# Mutating a nanobody against a Rubrobacter ArsR/SmtB regulator

The target is a metalloregulator ArsR/SmtB family transcription factor from Rubrobacter.

Target sequence: MRPMHGTRRTRPAEAGPADAHIAPEIREASELLKVLGDLTRMRLLCALLREGELSVGGLQAALGMSQSAVSHQLRVLRDARLVGFERSGKTVRYSLADDHVRDLLRVVLEHARHD

Starting nanobody, numbered sequentially along the chain: QVQLVESGGGMVQPGGSLRLSCAASGFTFRFHGMSWVRRAPGKGPEWVSYIYSDGSKILYADSVKGRFTISRDNAKNTLYLQMNSLKPEDTALYYCARGLGGGYGRTYWGQGTQVTVSS

Here is the predicted structure of the unmutated complex.
Amino acid sequence: MRPMHGTRRTRPAEAGPADAHIAPEIREASELLKVLGDLTRMRLLCALLREGELSVGGLQAALGMSQSAVSHQLRVLRDARLVGFERSGKTVRYSLADDHVRDLLRVVLEHARHD
Amino acid sequence: QVQLVESGGGMVQPGGSLRLSCAASGFTFRFHGMSWVRRAPGKGPEWVSYIYSDGSKILYADSVKGRFTISRDNAKNTLYLQMNSLKPEDTALYYCARGLGGGYGRTYWGQGTQVTVSS
């Protein structure tokens, strides 16, 4: 099979099936949005947006959830790079991972507003 | 527990320069975008500049573009504002703030540092 037009000879065509033209960032964005599509996780992220940083206990109080339930959600969110944490002695405080996450949440909430 | 302490204000002639600093503690500085806000005597707060948590994006009010430069050092938990070509209308109490201000979420302010531009 030959490259159709002017492909540089140092650049072999390694594209597979139809999935080959999905940019990796589009796939990662899709998975991120699936994580955001959960009401409990959205409530947790909004608590962090509102308060800036919270401990697990602070999140329990804000959400009315058990420690194990909050910790589970934090693991999912951390794996998705939506939250970060900082240890200080025996306390762990969670926050939104960066300003891009903060901006994303703001835009989504603004879009969801009916007026 | 959030603490923001501004410094570097003072008295300067028109055309002069000052560098403001803001020492941050009580929160994870590298996770938060930071603002400078100013309040002239008898007036409400005026947003001056904003910098993303990682420094990747910077915004300025039109009145200060080209004259002011915001920066941050996440290793030192410090926010800066370099102010050049100062004008009398820049006279104000300058506050360091966590967040963009006026949006979702709490905004924390320092005590402010006075900048006075006069002959």
């Amino acid at each position: 099979m030959r490259p159709m037009h002017g492909t540089r000879r140092t650049r072999p065509a390694e594209a597979g099936p139809a999935d080959a033209h999905i940019a990796p960032e589009i796939r990662e964005a899709s998975e991120l949005l699936k994580v955001l599509g959960d009401l409990t996780r959205m409530r947790l992220l909004c608590a962090l947006l509102r308060e800036g940083e919270l401990s697990v206990g602070g999140l329990q109080a804000a959400l009315g959830m058990s420690q194990s339930a909050v910790s589970h959600q934090l693991r999912v969110l951390r794996d998705a790079r939506l939250v970060g944490f900082e240890r200080s002695g025996k306390t762990v405080r969670y926050s939104l991972a960066d300003d891009h996450v903060r901006d994303l949440l703001r835009v989504v909430l603004e879009h969801a507003r009916h007026d | 527990q959030v603490q923001l302490v501004e410094s570097g204000g003072g008295m300067v002639q028109p055309g002069g320069s000052l560098r403001l600093s803001c020492a941050a503690s009580g929160f994870t500085f590298r996770f938060h975008g930071m603002s400078w806000v100013r309040r002239a005597p008898g007036k409400g707060p005026e947003w001056v500049s904003y910098i993303y948590s990682d420094g990747s994006k910077i915004l300025y009010a039109d009145s200060v573009k080209g004259r002011f430069t915001i920066s941050r050092d996440n290793a030192k938990n410090t926010l800066y504002l370099q102010m050049n070509s100062l004008k009398p209308e820049d006279t104000a109490l300058y506050y360091c703030a966590r967040g963009l201000g006026g949006g979702y979420g709490r905004t924390y302010w320092g005590q402010g540092t006075q900048v006075t531009v006069s002959s």

All structures here are computed rather than measured, as is every verdict on whether a mutation strengthens binding, weakens it or leaves it alone.

## Round 1: G to R at position 103

G to R at position 103, in CDR3, ranks better than the start and becomes the incumbent. The glycine has no stable contact, whereas the arginine lies against target R113, and binder Y104 gains a hydrogen bond to target E110. These gains apparently outweigh the cost of bringing two positive charges together.

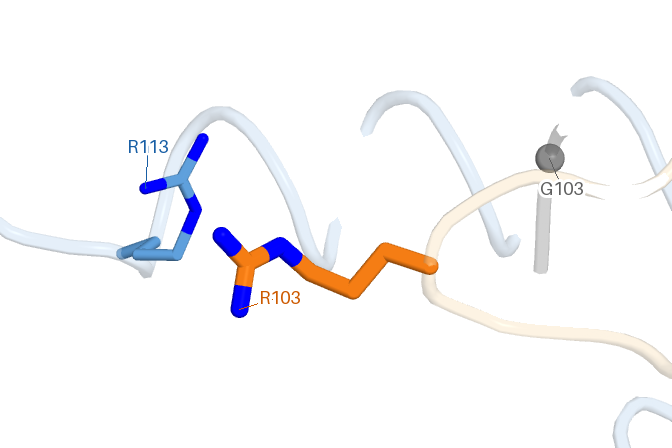
G to R at position 103 beside target R113, with the old binder overlaid on the new pose, the old side chain gray, the new one orange and the target blue. Dashes in these pictures mark polar contacts in a single prediction; the text follows the consensus of the predictions, so the two can differ.

## Round 2: G to D at position 99

G to D at position 99, in CDR3, is expected to hurt badly and is dropped. The glycine makes no lasting contact, yet with aspartate the binder cannot be placed reliably. Lost contacts do not explain this; the loop may need glycine's small size or flexibility.

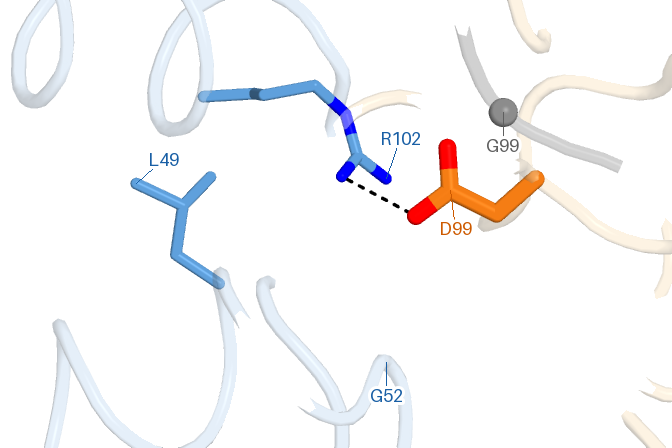
G to D at position 99, with target L49, G52 and R102.

## Round 3: G to N at position 33

With G to N at position 33, in CDR1, the design ranks far worse, so the incumbent stays. The glycine only grazes target D99 and R102, and the asparagine variant has no dependable binding mode. There may be too little room here for a side chain.

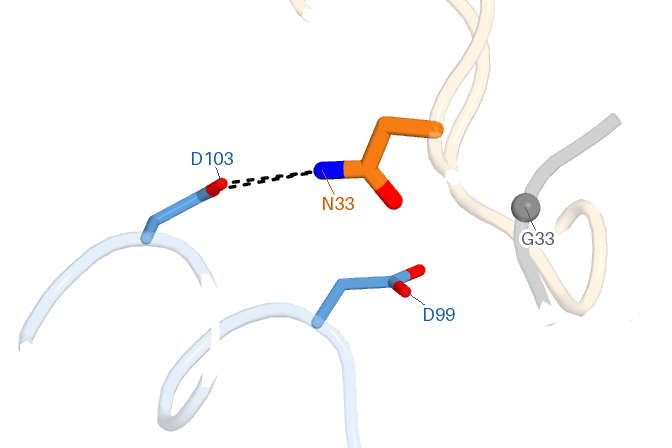
G to N at position 33, with target D99 and D103.

## Round 4: G to E at position 105

G to E at position 105, in CDR3, is predicted to bind much more tightly and is carried forward. Where glycine merely brushes target L49 and R50, glutamate rests against L49 and forms a salt bridge with target R106. Its methylene groups plausibly suit the leucine while its carboxylate pairs with the arginine. Binder L100 also settles against target R106, although binder Y104 loses its contact with L49 and its hydrogen bond to target E110.

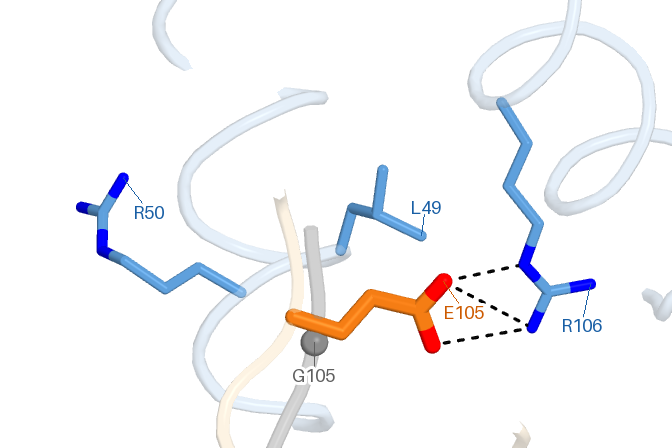
G to E at position 105, with target L49, R50 and R106.

## Round 5: G to D at position 99

G to D at position 99, repeated on the new incumbent, ranks worse and is discarded. This time the aspartate is modelled just within reach of target R102, but forms no salt bridge. A loss in both backgrounds suggests that CDR3 prefers glycine here, even without a steady target contact.

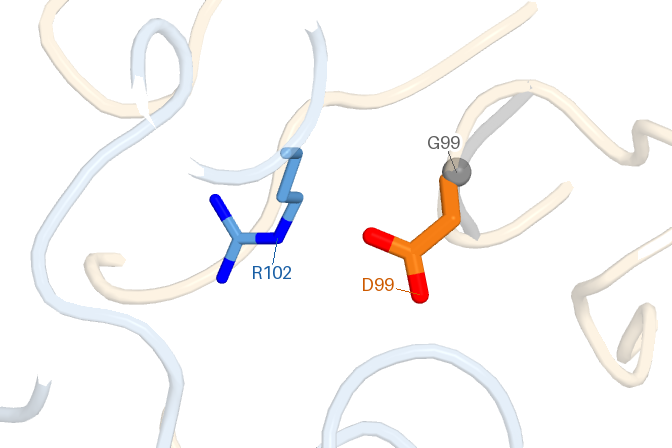
G to D at position 99, with target R102.

## Round 6: G to L at position 101

G to L at position 101, in CDR3, leaves predicted binding about the same and is not adopted. Neither residue holds a contact with the target, so the added hydrophobic surface probably goes unused. Binder R103 gains a salt bridge to target E110, with no evident net benefit.

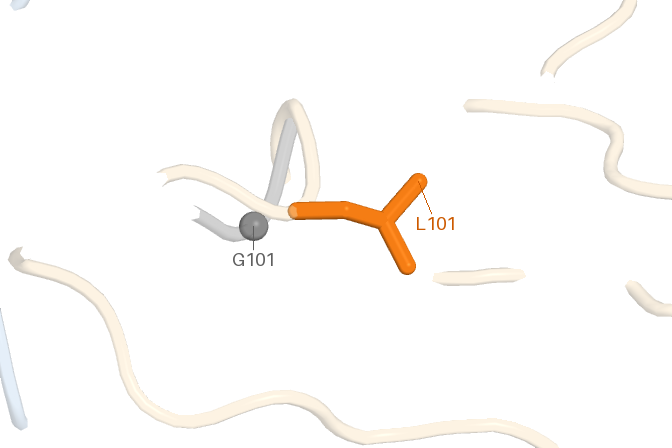
G to L at position 101, with no target residue near enough to draw.

## Round 7: Y to E at position 52

Y to E at position 52, in CDR2, is predicted to bind far more weakly, and the incumbent stands. The tyrosine lies against target D99 and H100 and hydrogen-bonds to target D103. Glutamate yields no trustworthy complex, probably because it removes the ring and its hydrogen-bond donor while bringing negative charge toward two aspartates.

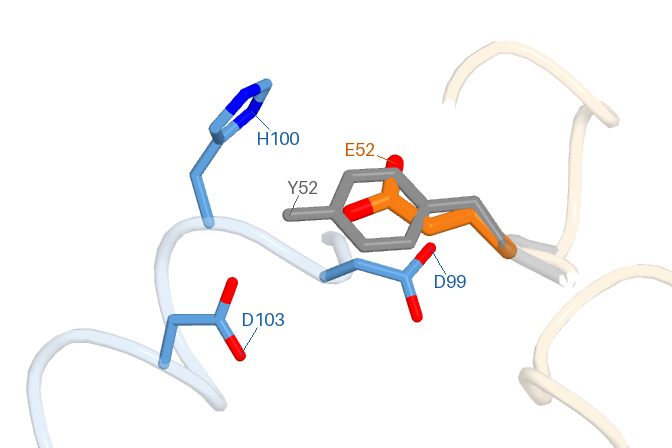
Y to E at position 52, overlaid on the earlier pose, with target D99, H100 and D103.

## Round 8: F to W at position 31

F to W at position 31, in CDR1, is expected to help and joins the incumbent. Tryptophan keeps phenylalanine's packing against target F85, E86 and S95 and the backbone hydrogen bond to target R102, and also reaches target E53 and R93. The larger ring seems to cover this mostly strand surface more fully, although binder T28 loses contact with E86.

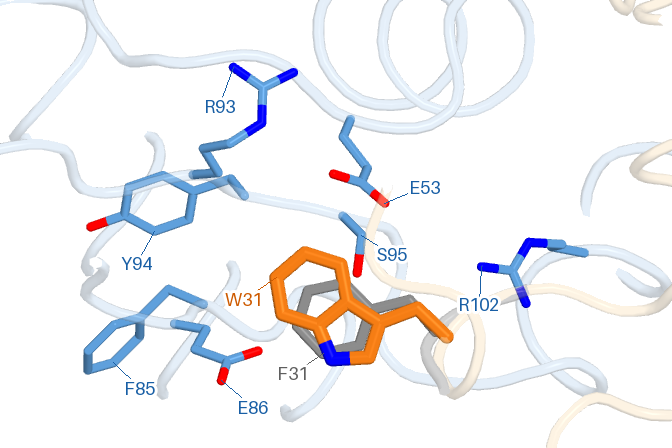
F to W at position 31, with target E53, F85, E86, R93, S95 and R102.

## Round 9: Y to N at position 52

Y to N at position 52 ranks worse, so CDR2 keeps its tyrosine. Asparagine still touches target D99 but loses the hydrogen bond to target D103, which forms a salt bridge with binder K57 instead. The amide is presumably too short to replace tyrosine, though its neutrality may explain why it costs less than glutamate.

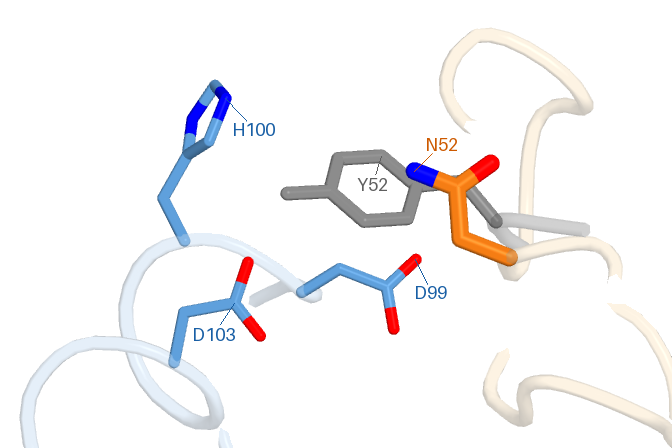
Y to N at position 52, with target D99, H100 and D103.

## Round 10: G to H at position 33

Predicted binding is much weaker with G to H at position 33, and the mutation is set aside. The CDR1 glycine skims target D99, while histidine leaves the binder's placement uncertain. Together with the asparagine result, this points to a tight space or a backbone shape that needs glycine.

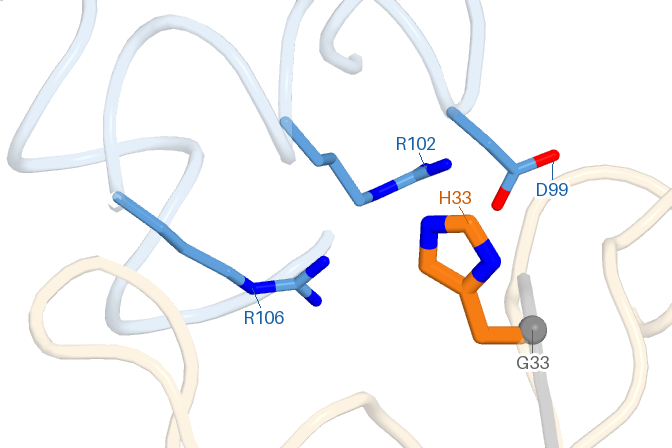
G to H at position 33, overlaid on the earlier pose, with target D99, R102 and R106.

## Round 11: Y to K at position 104

Y to K at position 104, in CDR3, ranks far worse and is rejected. The tyrosine rests on target L109 and hydrogen-bonds to its backbone; with lysine, no reliable arrangement emerges. A flexible, charged chain is likely a poor substitute for a ring against this helical leucine, especially near target R113.

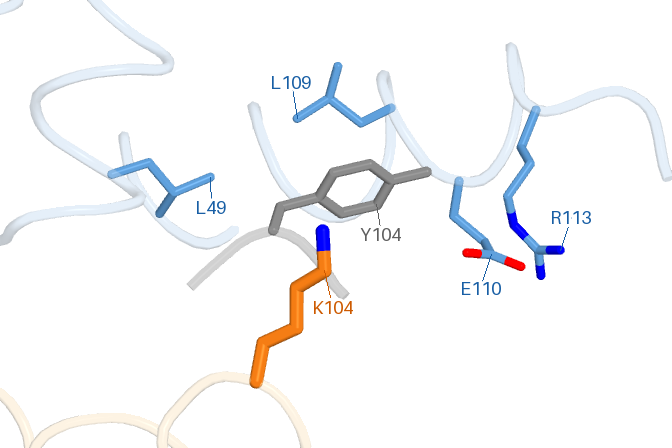
Y to K at position 104, overlaid on the earlier pose, with target L49, L109, E110 and R113.

## Round 12: E to L at position 105

E to L at position 105 is expected to hurt greatly, so the glutamate stays. Leucine packs against target L49 and R106, and binder Y104 regains its contact with L49, but the salt bridge is gone. Since packing survives, the charge pair appears to be glutamate's main contribution.

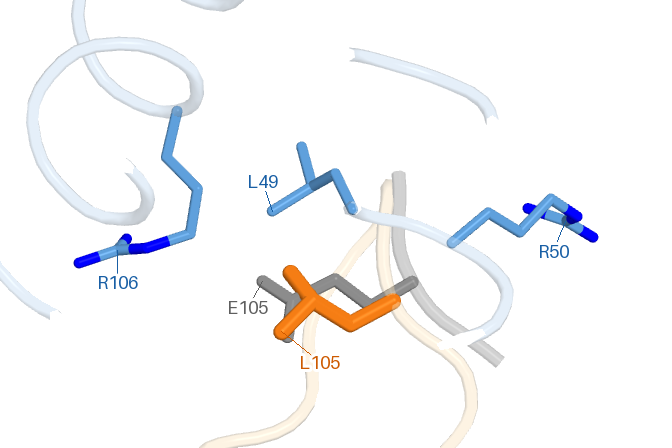
E to L at position 105, with target L49, R50 and R106.

## Round 13: Y to G at position 104

Y to G at position 104 is predicted to bind much more weakly and is not kept. The packing and hydrogen bond to target L109 both disappear, leaving a glancing contact with target R50. Binder W31 gains a contact with target G84, which does not compensate. As with lysine, losing the tyrosine's hold on the helix is the likely cost.

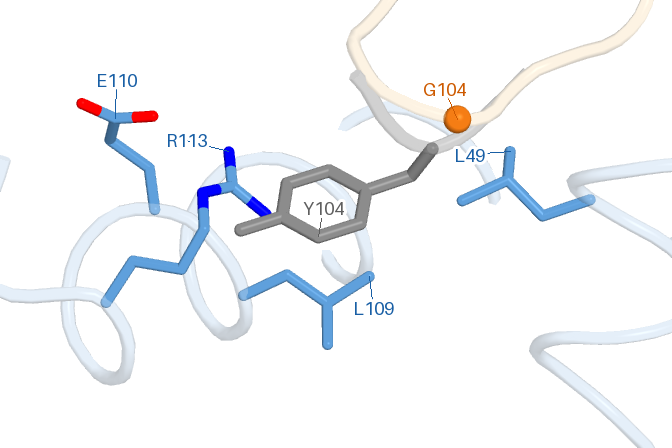
Y to G at position 104, with target L49, L109, E110 and R113.

## Round 14: S to Y at position 53

After S to Y at position 53, in CDR2, the design ranks far worse, leaving the incumbent unchanged. Serine hydrogen-bonds to target D99 through both backbone and side chain. The tyrosine variant has no convincing fit, perhaps because its bulky ring disrupts this close pairing and carries the hydroxyl too far out.

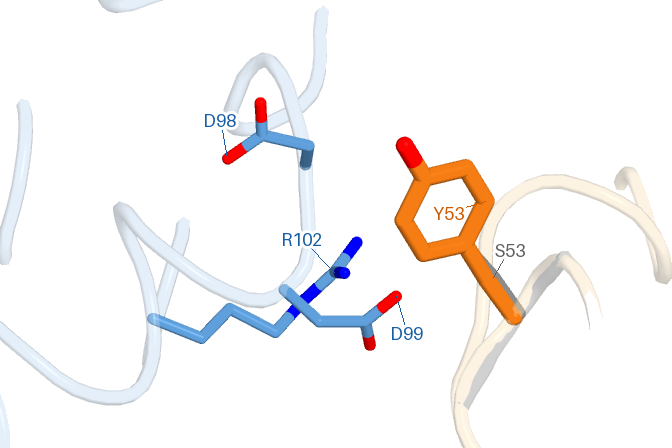
S to Y at position 53, overlaid on the earlier pose, with target D98, D99 and R102.

## Round 15: E to R at position 105

E to R at position 105 is expected to hurt severely and is dropped. Glutamate's contact with target L49 and salt bridge to target R106 give way to a complex too uncertain to interpret. Reversing the charge probably turns attraction into repulsion, consistent with glutamate also outranking glycine and leucine.

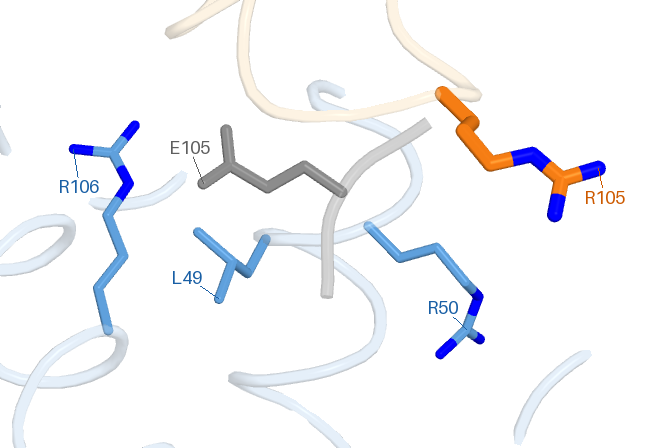
E to R at position 105, overlaid on the earlier pose, with target L49, R50 and R106.

## Round 16: H to D at position 32

H to D at position 32, in CDR1, ranks far worse, and the histidine is retained. It sits against the target loop at G52 and E53 and hydrogen-bonds to E53. Aspartate gives no credible docked structure, plausibly because its carboxylate cannot donate that bond and repels E53.

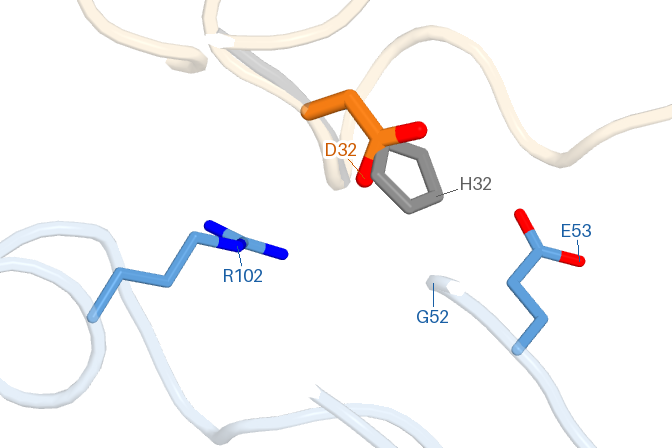
H to D at position 32, overlaid on the earlier pose, with target G52, E53 and R102.

## The resulting design

The best design combines F to W at position 31, G to R at position 103 and G to E at position 105. It is predicted to bind far more tightly than the start, with a confidently modelled interface.

Final sequence: QVQLVESGGGMVQPGGSLRLSCAASGFTFRWHGMSWVRRAPGKGPEWVSYIYSDGSKILYADSVKGRFTISRDNAKNTLYLQMNSLKPEDTALYYCARGLGGRYERTYWGQGTQVTVSS

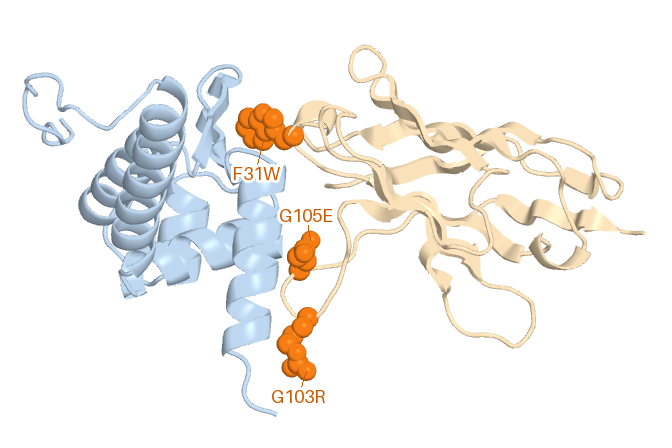
The whole final complex, with the target pale blue, the binder pale orange and the mutated side chains as orange spheres.

## What this target wants from a binder

In CDR3, the predictions favor glutamate at binder position 105, pairing with target R106 while lying against L49, and tyrosine at 104, holding target L109. Arginine is preferred to glycine at 103, despite the like charge of target R113.

In CDR1, they favor a broad aromatic at 31, over target F85, E86, R93 and S95, and histidine at 32, bonded to target E53. In CDR2, they favor neutral hydrogen-bond donors of suitable length: tyrosine at 52 for target D103 and serine at 53 for target D99. Binder T28, R30, R98 and R106 add polar contacts, but are untested by mutation.

The predictions argue against acidic residues at binder positions 32 and 52, which face acidic target residues, and against removing or reversing the charge at 105. They also disfavor losing the tyrosine at 52 or 104 and adding bulk at 53. Glycine outranks every replacement tried at 33 and 99, so a binder position with little direct contact is not necessarily free to change.